# Side-chain replacements in a nanobody against a single-stranded DNA-binding protein

The target is single-stranded DNA-binding protein from Cyanophyceae.

Target sequence: MCNSTNLVVLSGYVGNVSELRQTKTSGKDVLDFSLAVQPKPRRDKEGNWLDQEPLWVKVVCWNGTAEYAEERAESGRFVEVTGVLTQPEEYKSKKDKKHHARTVIHAQSLNFIDVVRKSAEDEEYEESPIYDDDF

Starting nanobody, numbered sequentially rather than by an antibody scheme: QVQLQESGGGLVQAGGSLRLSCAASGRTNLIYEMGWYRQAPGKERELVATIDKLGGTNYADSVRGRFTIARDNAKNTVYLQMNSLNPEDTAVYYCNAKSLDLEYESELDYWGQGTQVTVSS

A model of the two together, with the target as the first chain:
């Protein structure tokens, strides 16, 4: 028996958000959005902060997670995504007009965060339920 | 398509305080971080302080404990409270905003024109 582990937890800023749509064959809802994952801040030897580019990933949401994201995902909003890494997809970059691979995550849960919390009384957050038929 | 308007610089005696302001306008919902950098004559521009959309802050070691950055999300404005100023804090202070670039899946930097802070000994 072989049991593989596939779990990714990423947080970042929502980029472009697709329309909610349905598959024809199974009638499942699907929505995707891009996510800009910021690197941890780093310093050079002299203590200067380095400029670092974000990691851009595609987050795919199915069924209940897709409906949850449709109501809440907006460009610039901060979200924590728990999900599974899947096969990358090819895309043509507008930046250099070349074909690249895009990292794809199938979301299992989304946690939208508006402010860093210091106490339980000040907590403000939204969290998606985990659905059995969401990967 | 983000514009930054700085204010609050000037001349102050050592040990004094100043408060810098930077108001952002335009497509501000994509700004994920704002901050202050400074450049003294003959030196490279250096980070002073940053604040992200969630209120997380970072400070240069030389200003930690003396300077405080804060953000007013309703006005898209950041403030830098500078206390216990010394002559080494003399520089042009620049506001910076980092924004997502959704078209190219990249990031953009926006800079203010700078405001002079002079600390007399």
């Amino acid at each position: 028996m072989c049991n593989s582990t596939n779990l990714v937890v990423l947080s970042g800023y929502v980029g472009n958000v697709s329309e909610l749509r349905q598959t024809k064959t199974s009638g499942k809802d699907v929505l995707d959005f891009s996510l800009a994952v910021q690197p941890k801040p780093r310093r050079d030897k002299e203590g200067n902060w380095l400029d670092q580019e974000p990691l851009w990933v595609k987050v795919v949401c199915w069924n209940g997670t897709a409906e949850y994201a449709e109501e809440r995902a907006e460009s610039g909003r901060f979200v924590e995504v728990t999900g599974v890494l899947t096969q990358p997809e090819e895309y043509k970059s507008k930046k250099d007009k070349k074909h690249h691979a895009r990292t794809v995550i199938h979301a299992q849960s989304l946690n939208f965060i508006d402010v860093v919390r210091k106490s339980a009384e000040d907590e403000e957050y939204e969290e998606s339920p985990i659905y059995d038929d969401d990967f | 398509q983000v514009q930054l308007q700085e204010s609050g610089g000037g001349l102050v005696q050592a040990g004094g305080s100043l408060r810098l302001s930077c108001a952002a306008s335009g497509r501000t919902n994509l700004i994920y971080e704002m901050g202050w950098y400074r450049q003294a004559p003959g030196k490279e521009r250096e980070l002073v302080a940053t604040i992200d959309k969630l209120g997380g802050t970072n400070y240069a070691d030389s200003v930690r404990g003396r300077f405080t950055i804060a953000r007013d999300n309703a006005k898209n404005t950041v403030y830098l409270q500078m206390n216990s100023l010394n002559p080494e804090d003399t520089a042009v202070y620049y506001c910076n905003a980092k924004s997502l670039d959704l078209e190219y899946e990249s990031e953009l930097d926006y800079w203010g024109q700078g405001t002079q802070v002079t600390v007399s000994s």

Every structure and binding effect described here is a computed prediction, and none has been measured.

## CDR contacts across the target's strands and loops

Trial 1. Should the binder carry L54A, its predicted affinity will fall sharply. In CDR2, L54 rests against target F78, I113, D114 and V115, and shares a backbone hydrogen bond with V116. With alanine, no reliable complex is predicted. A methyl group is probably too small to cover this largely hydrophobic patch.

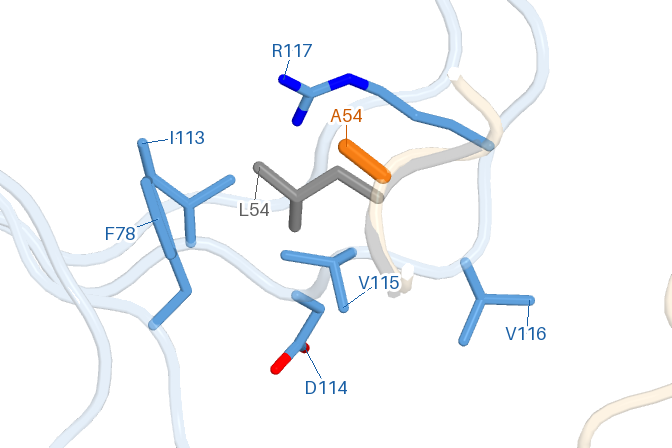
L54A beside target F78 and I113 to R117, with the old side chain gray, the new one orange and target residues blue. These views use one predicted model apiece and draw its polar contacts as dashes; only those that persist from model to model count as bonds in the text.

Trial 2. Versus the running best, still the starting design, S106L is predicted to bind far worse. The CDR3 serine hydrogen-bonds to target E53, while the leucine variant finds no dependable placement. Leucine has no hydroxyl and brings greasy bulk toward a carboxylate, and either could explain the loss.

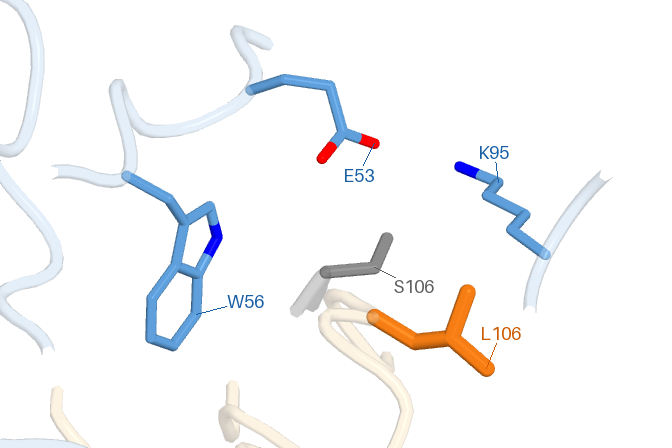
S106L, overlaid on the earlier pose, with target E53, W56 and K95.

Trial 3. Were the binder to take on D101W, the expected result would be a large loss of binding. D101 in CDR3 only grazes target W56, and the variant's position on the target is uncertain. So faint a contact does not explain the loss; perhaps the large indole disturbs the loop's shape.

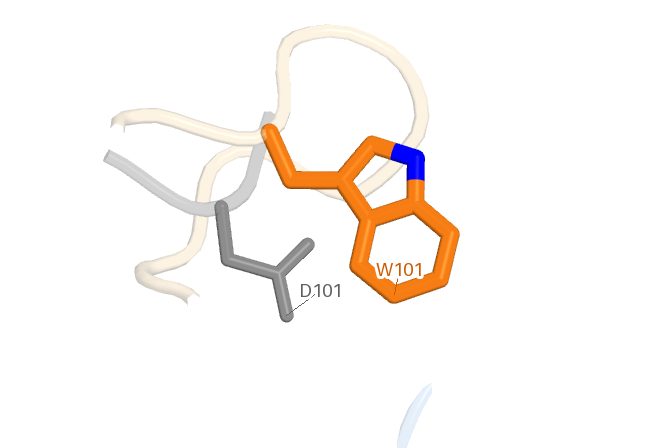
D101W, with no target residue near enough to be drawn.

Trial 4. Should the binder carry Y32D, its computed affinity will drop steeply. Y32 in CDR1 lies against target Y13 and Q38, and its backbone hydrogen-bonds to Y13. Aspartate yields no convincing complex, plausibly because a short, charged group cannot replace a broad ring against another aromatic surface.

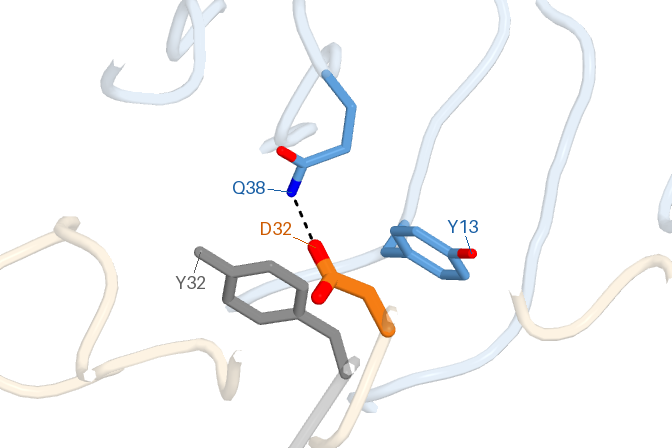
Y32D with target Y13 and Q38.

Trial 5. Against the running best, L54V is predicted to bind much more weakly. As with alanine, the model cannot place the binder with confidence. Valine is hydrophobic, but shorter than leucine and branched nearer the backbone. Together, the two variants suggest that the patch around target F78 needs leucine's reach or shape.

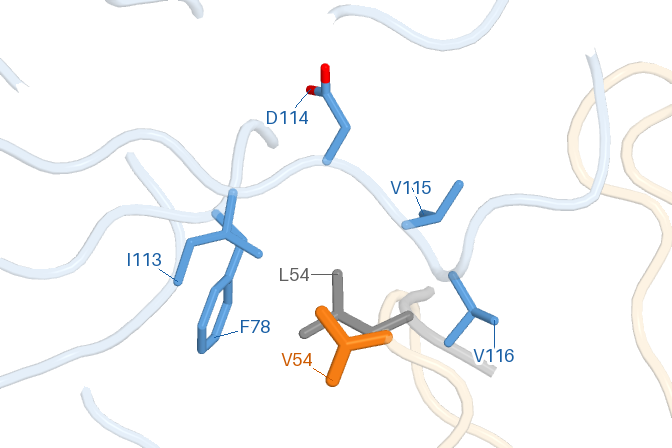
L54V with target F78 and I113 to V116.

Trial 6. With Y104I, the modelled result is a large loss of binding. The CDR3 tyrosine lies along target K94 and K95, and the isoleucine variant has no trustworthy docked position. An aromatic face suits both the carbon chain and the positive tip of lysine, which isoleucine probably cannot match.

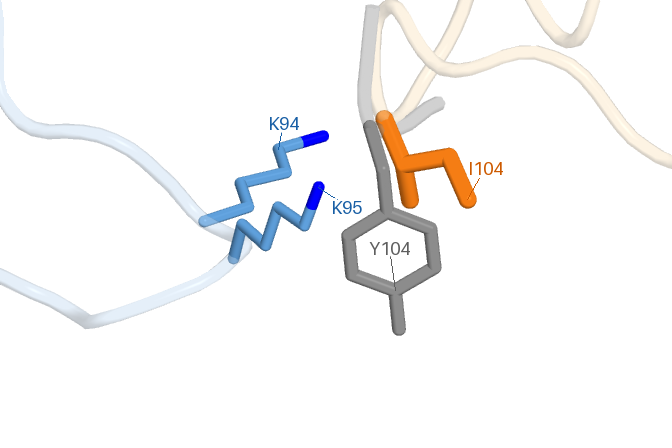
Y104I, overlaid on the earlier pose, with target K94 and K95.

## The W49 loop and the surface around S75

Trial 7. Should the binder carry N58L, its predicted affinity will rise. N58 in CDR2 only brushes target P41 and W49, whereas leucine settles against both. Proline and tryptophan rings offer nonpolar surface, which likely suits leucine better than an amide.

The binder also shifts. Its Y59 backbone gains a hydrogen bond to target W49, and its S106 gains one to target K95. Meanwhile, binder L54 loses touch with target V115, and binder E107 approaches the similarly charged target D51. The N58L design becomes the running best, and the next trials build on it.

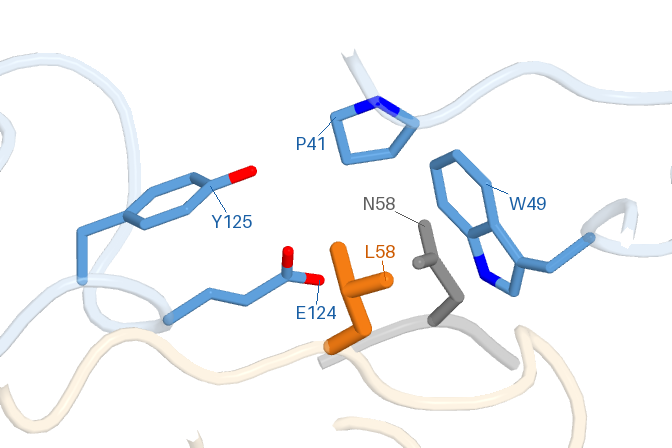
N58L with target P41, W49, E124 and Y125.

Trial 8. Versus the running best, N29H is expected to bind about equally well. Both side chains at this CDR1 position only skim target S75 and G76. The pose moves and binder K53 meets target V115, with no net gain. This position appears peripheral, and N29 stays.

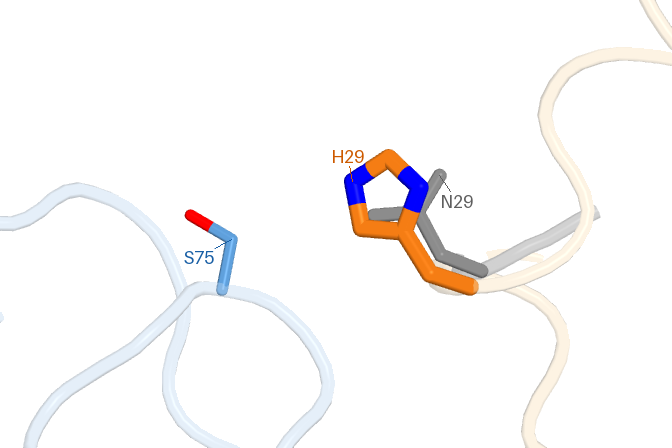
N29H beside target S75.

## CDR3 near N16 and W56, and CDR2 near the target's tail

Trial 9. Were the binder to take on L102D, the predicted result would be a severe loss of binding. L102 in CDR3 covers target G15, and its backbone hydrogen-bonds to N16. Aspartate still touches G15, but the pose shifts, losing the N16 bond and the bond from binder S106 to target K95. Glycine has no side chain to compensate a charge, so pressing a carboxylate against it is probably costly.

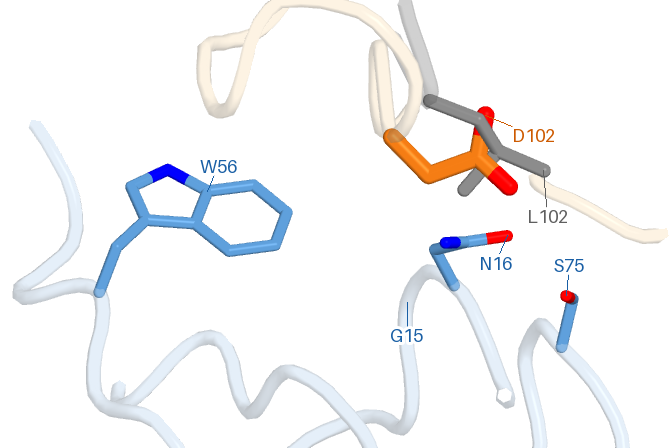
L102D with target G15, N16, W56 and S75.

Trial 10. Should the binder carry D101N, its computed affinity will hold roughly steady. The slight touch on target W56 disappears, the pose shifts, and binder S106 again loses its bond to target K95. Taken with D101W, this suggests that size matters more than charge here. D101 is retained.

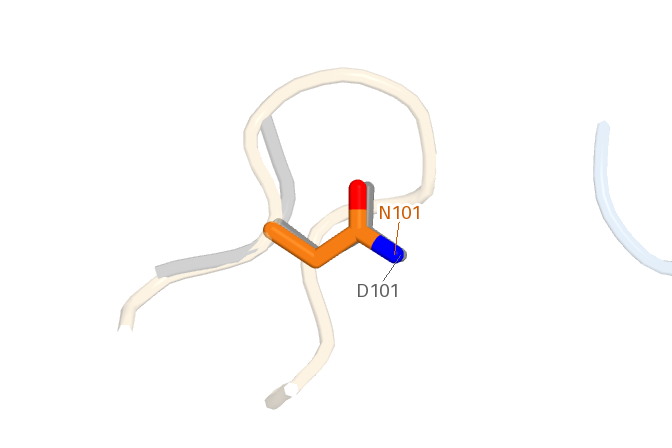
D101N, with no target residue within drawing range.

Trial 11. Compared with the running best, T57L is predicted to bind about as well. T57 in CDR2 scarcely reaches target Y125. Leucine lies along target D122, E123 and E124, forming backbone hydrogen bonds with E123 and Y125. In the shifted pose, binder D52 contacts and hydrogen-bonds to target Y125, and the binder's L54 backbone bonds to target R117, while the S106 bond to target K95 is lost.

The added contacts bring no clear benefit, perhaps because this acidic tail is flexible and costly to hold still. T57 stays.

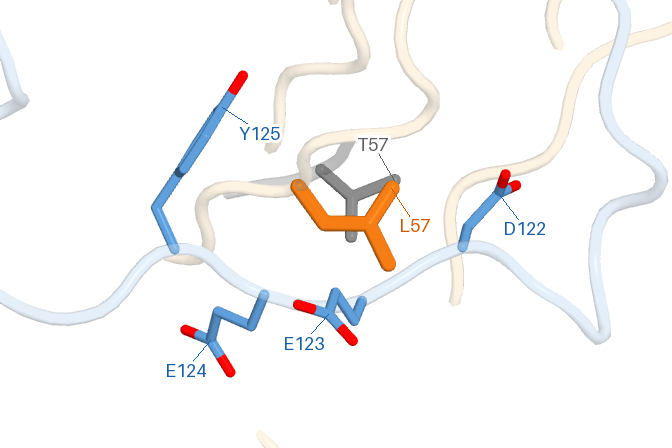
T57L with target D122, E123, E124 and Y125.

## The Y13 strand and the charged surroundings of CDR3

Trial 12. Were the binder to take on K53E, a large loss of binding would be expected. K53 in CDR2 leans on target Y13 and hydrogen-bonds to the backbone of G76. With glutamate, no well-defined complex emerges. Lysine can donate a hydrogen bond to a backbone carbonyl, whereas the shorter glutamate cannot and would probably be repelled by it.

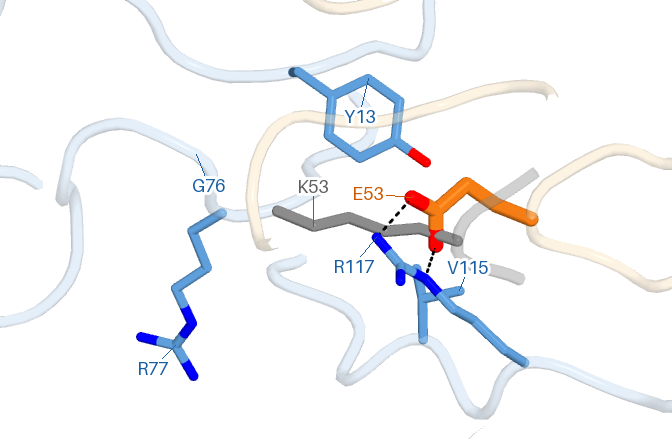
K53E with target Y13, G76, R77, V115 and R117.

Trial 13. Should the binder carry L100V, its predicted affinity will fall a long way. L100 in CDR3 nestles against both Y13 and W56 of the target, and the valine variant cannot be placed reliably. Valine is probably too short to span the two aromatic side chains, echoing the result at binder position 54.

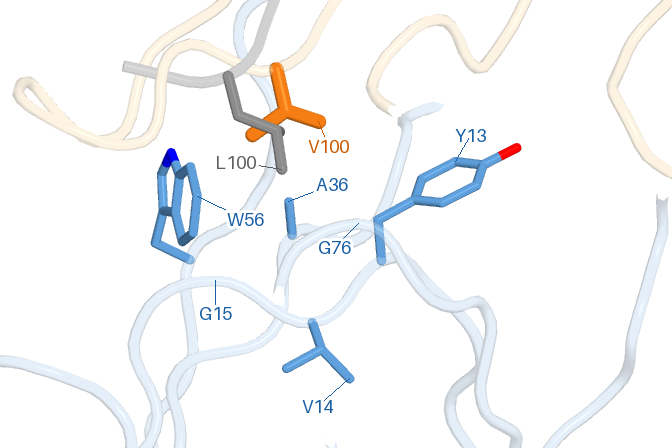
L100V among target Y13, V14, G15, A36, W56 and G76.

Trial 14. Versus the running best, E103Q is modelled to bind about equally well. E103 in CDR3 makes only fleeting contact with target K94, and glutamine has no lasting partner, so the charge seems to contribute little. The bond from binder S106 to target K95 vanishes here too, again without evident cost, so its loss is unlikely to explain L102D. E103 is kept.

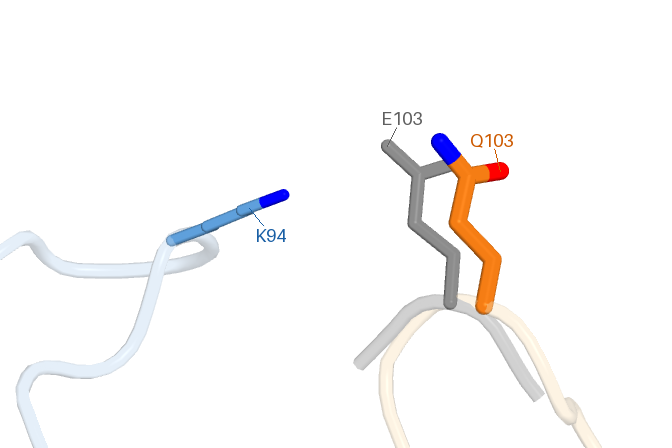
E103Q beside target K94.

Trial 15. Were the binder to take on E107Q, the predicted result would be an improvement in binding. E107 in CDR3 touches target E53 and holds its negative charge close to both D51 and E53. Glutamine keeps the E53 contact, hydrogen-bonds to D51 and adds a backbone hydrogen bond to E53. The likely benefit is that a neutral donor of similar size turns repulsion into attraction. This replacement is carried forward.

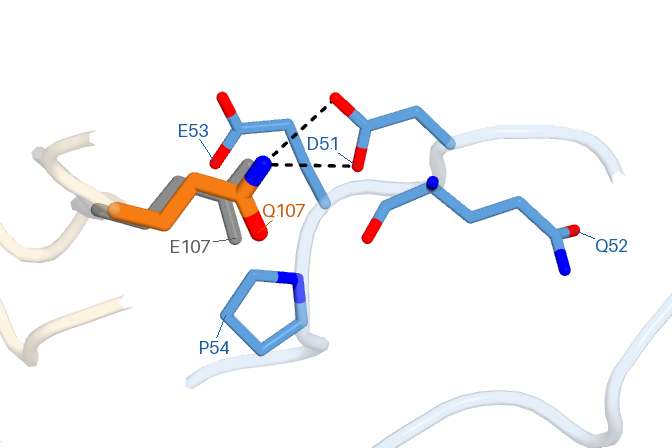
E107Q with target D51, Q52, E53 and P54.

## The whole interface

The overall best design is N58L + E107Q. It is predicted to bind far better than the starting nanobody, with a confidently modelled interface.

Final sequence: QVQLQESGGGLVQAGGSLRLSCAASGRTNLIYEMGWYRQAPGKERELVATIDKLGGTLYADSVRGRFTIARDNAKNTVYLQMNSLNPEDTAVYYCNAKSLDLEYESQLDYWGQGTQVTVSS

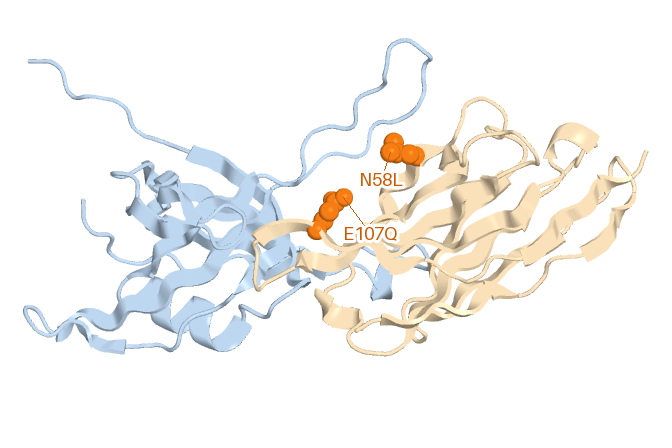
The final complex, with the target pale blue, the binder pale orange and the side chains at N58L and E107Q as orange spheres.

The predictions favor a binder that covers the target's exposed aromatic residues with sufficiently large side chains: Y32 on target Y13, L100 across Y13 and W56, L54 on F78, and L58 on P41 and W49. They also favor leucine at binder position 102 over target G15, and an aromatic ring at 104 against target K94 and K95.

At the polar sites, the predictions favor hydrogen-bond donors: binder K53 for the target's G76 backbone, a small serine at 106 for target E53, and neutral Q107 for target D51. Salt bridges also join binder D61, K98 and E105 to target R43, D51 and R102, respectively, though no trial tests them. Likewise untested are the like charges that remain, binder R64 near target R43 and binder D109 near target D51.

The changes tried at binder positions 29, 57 and 103 make little predicted difference. The predictions argue against shortening the leucines at 54 and 100, removing the ring at 104, adding bulk at 101 or 106, and placing an acidic side chain at 32, 53, 102 or 107.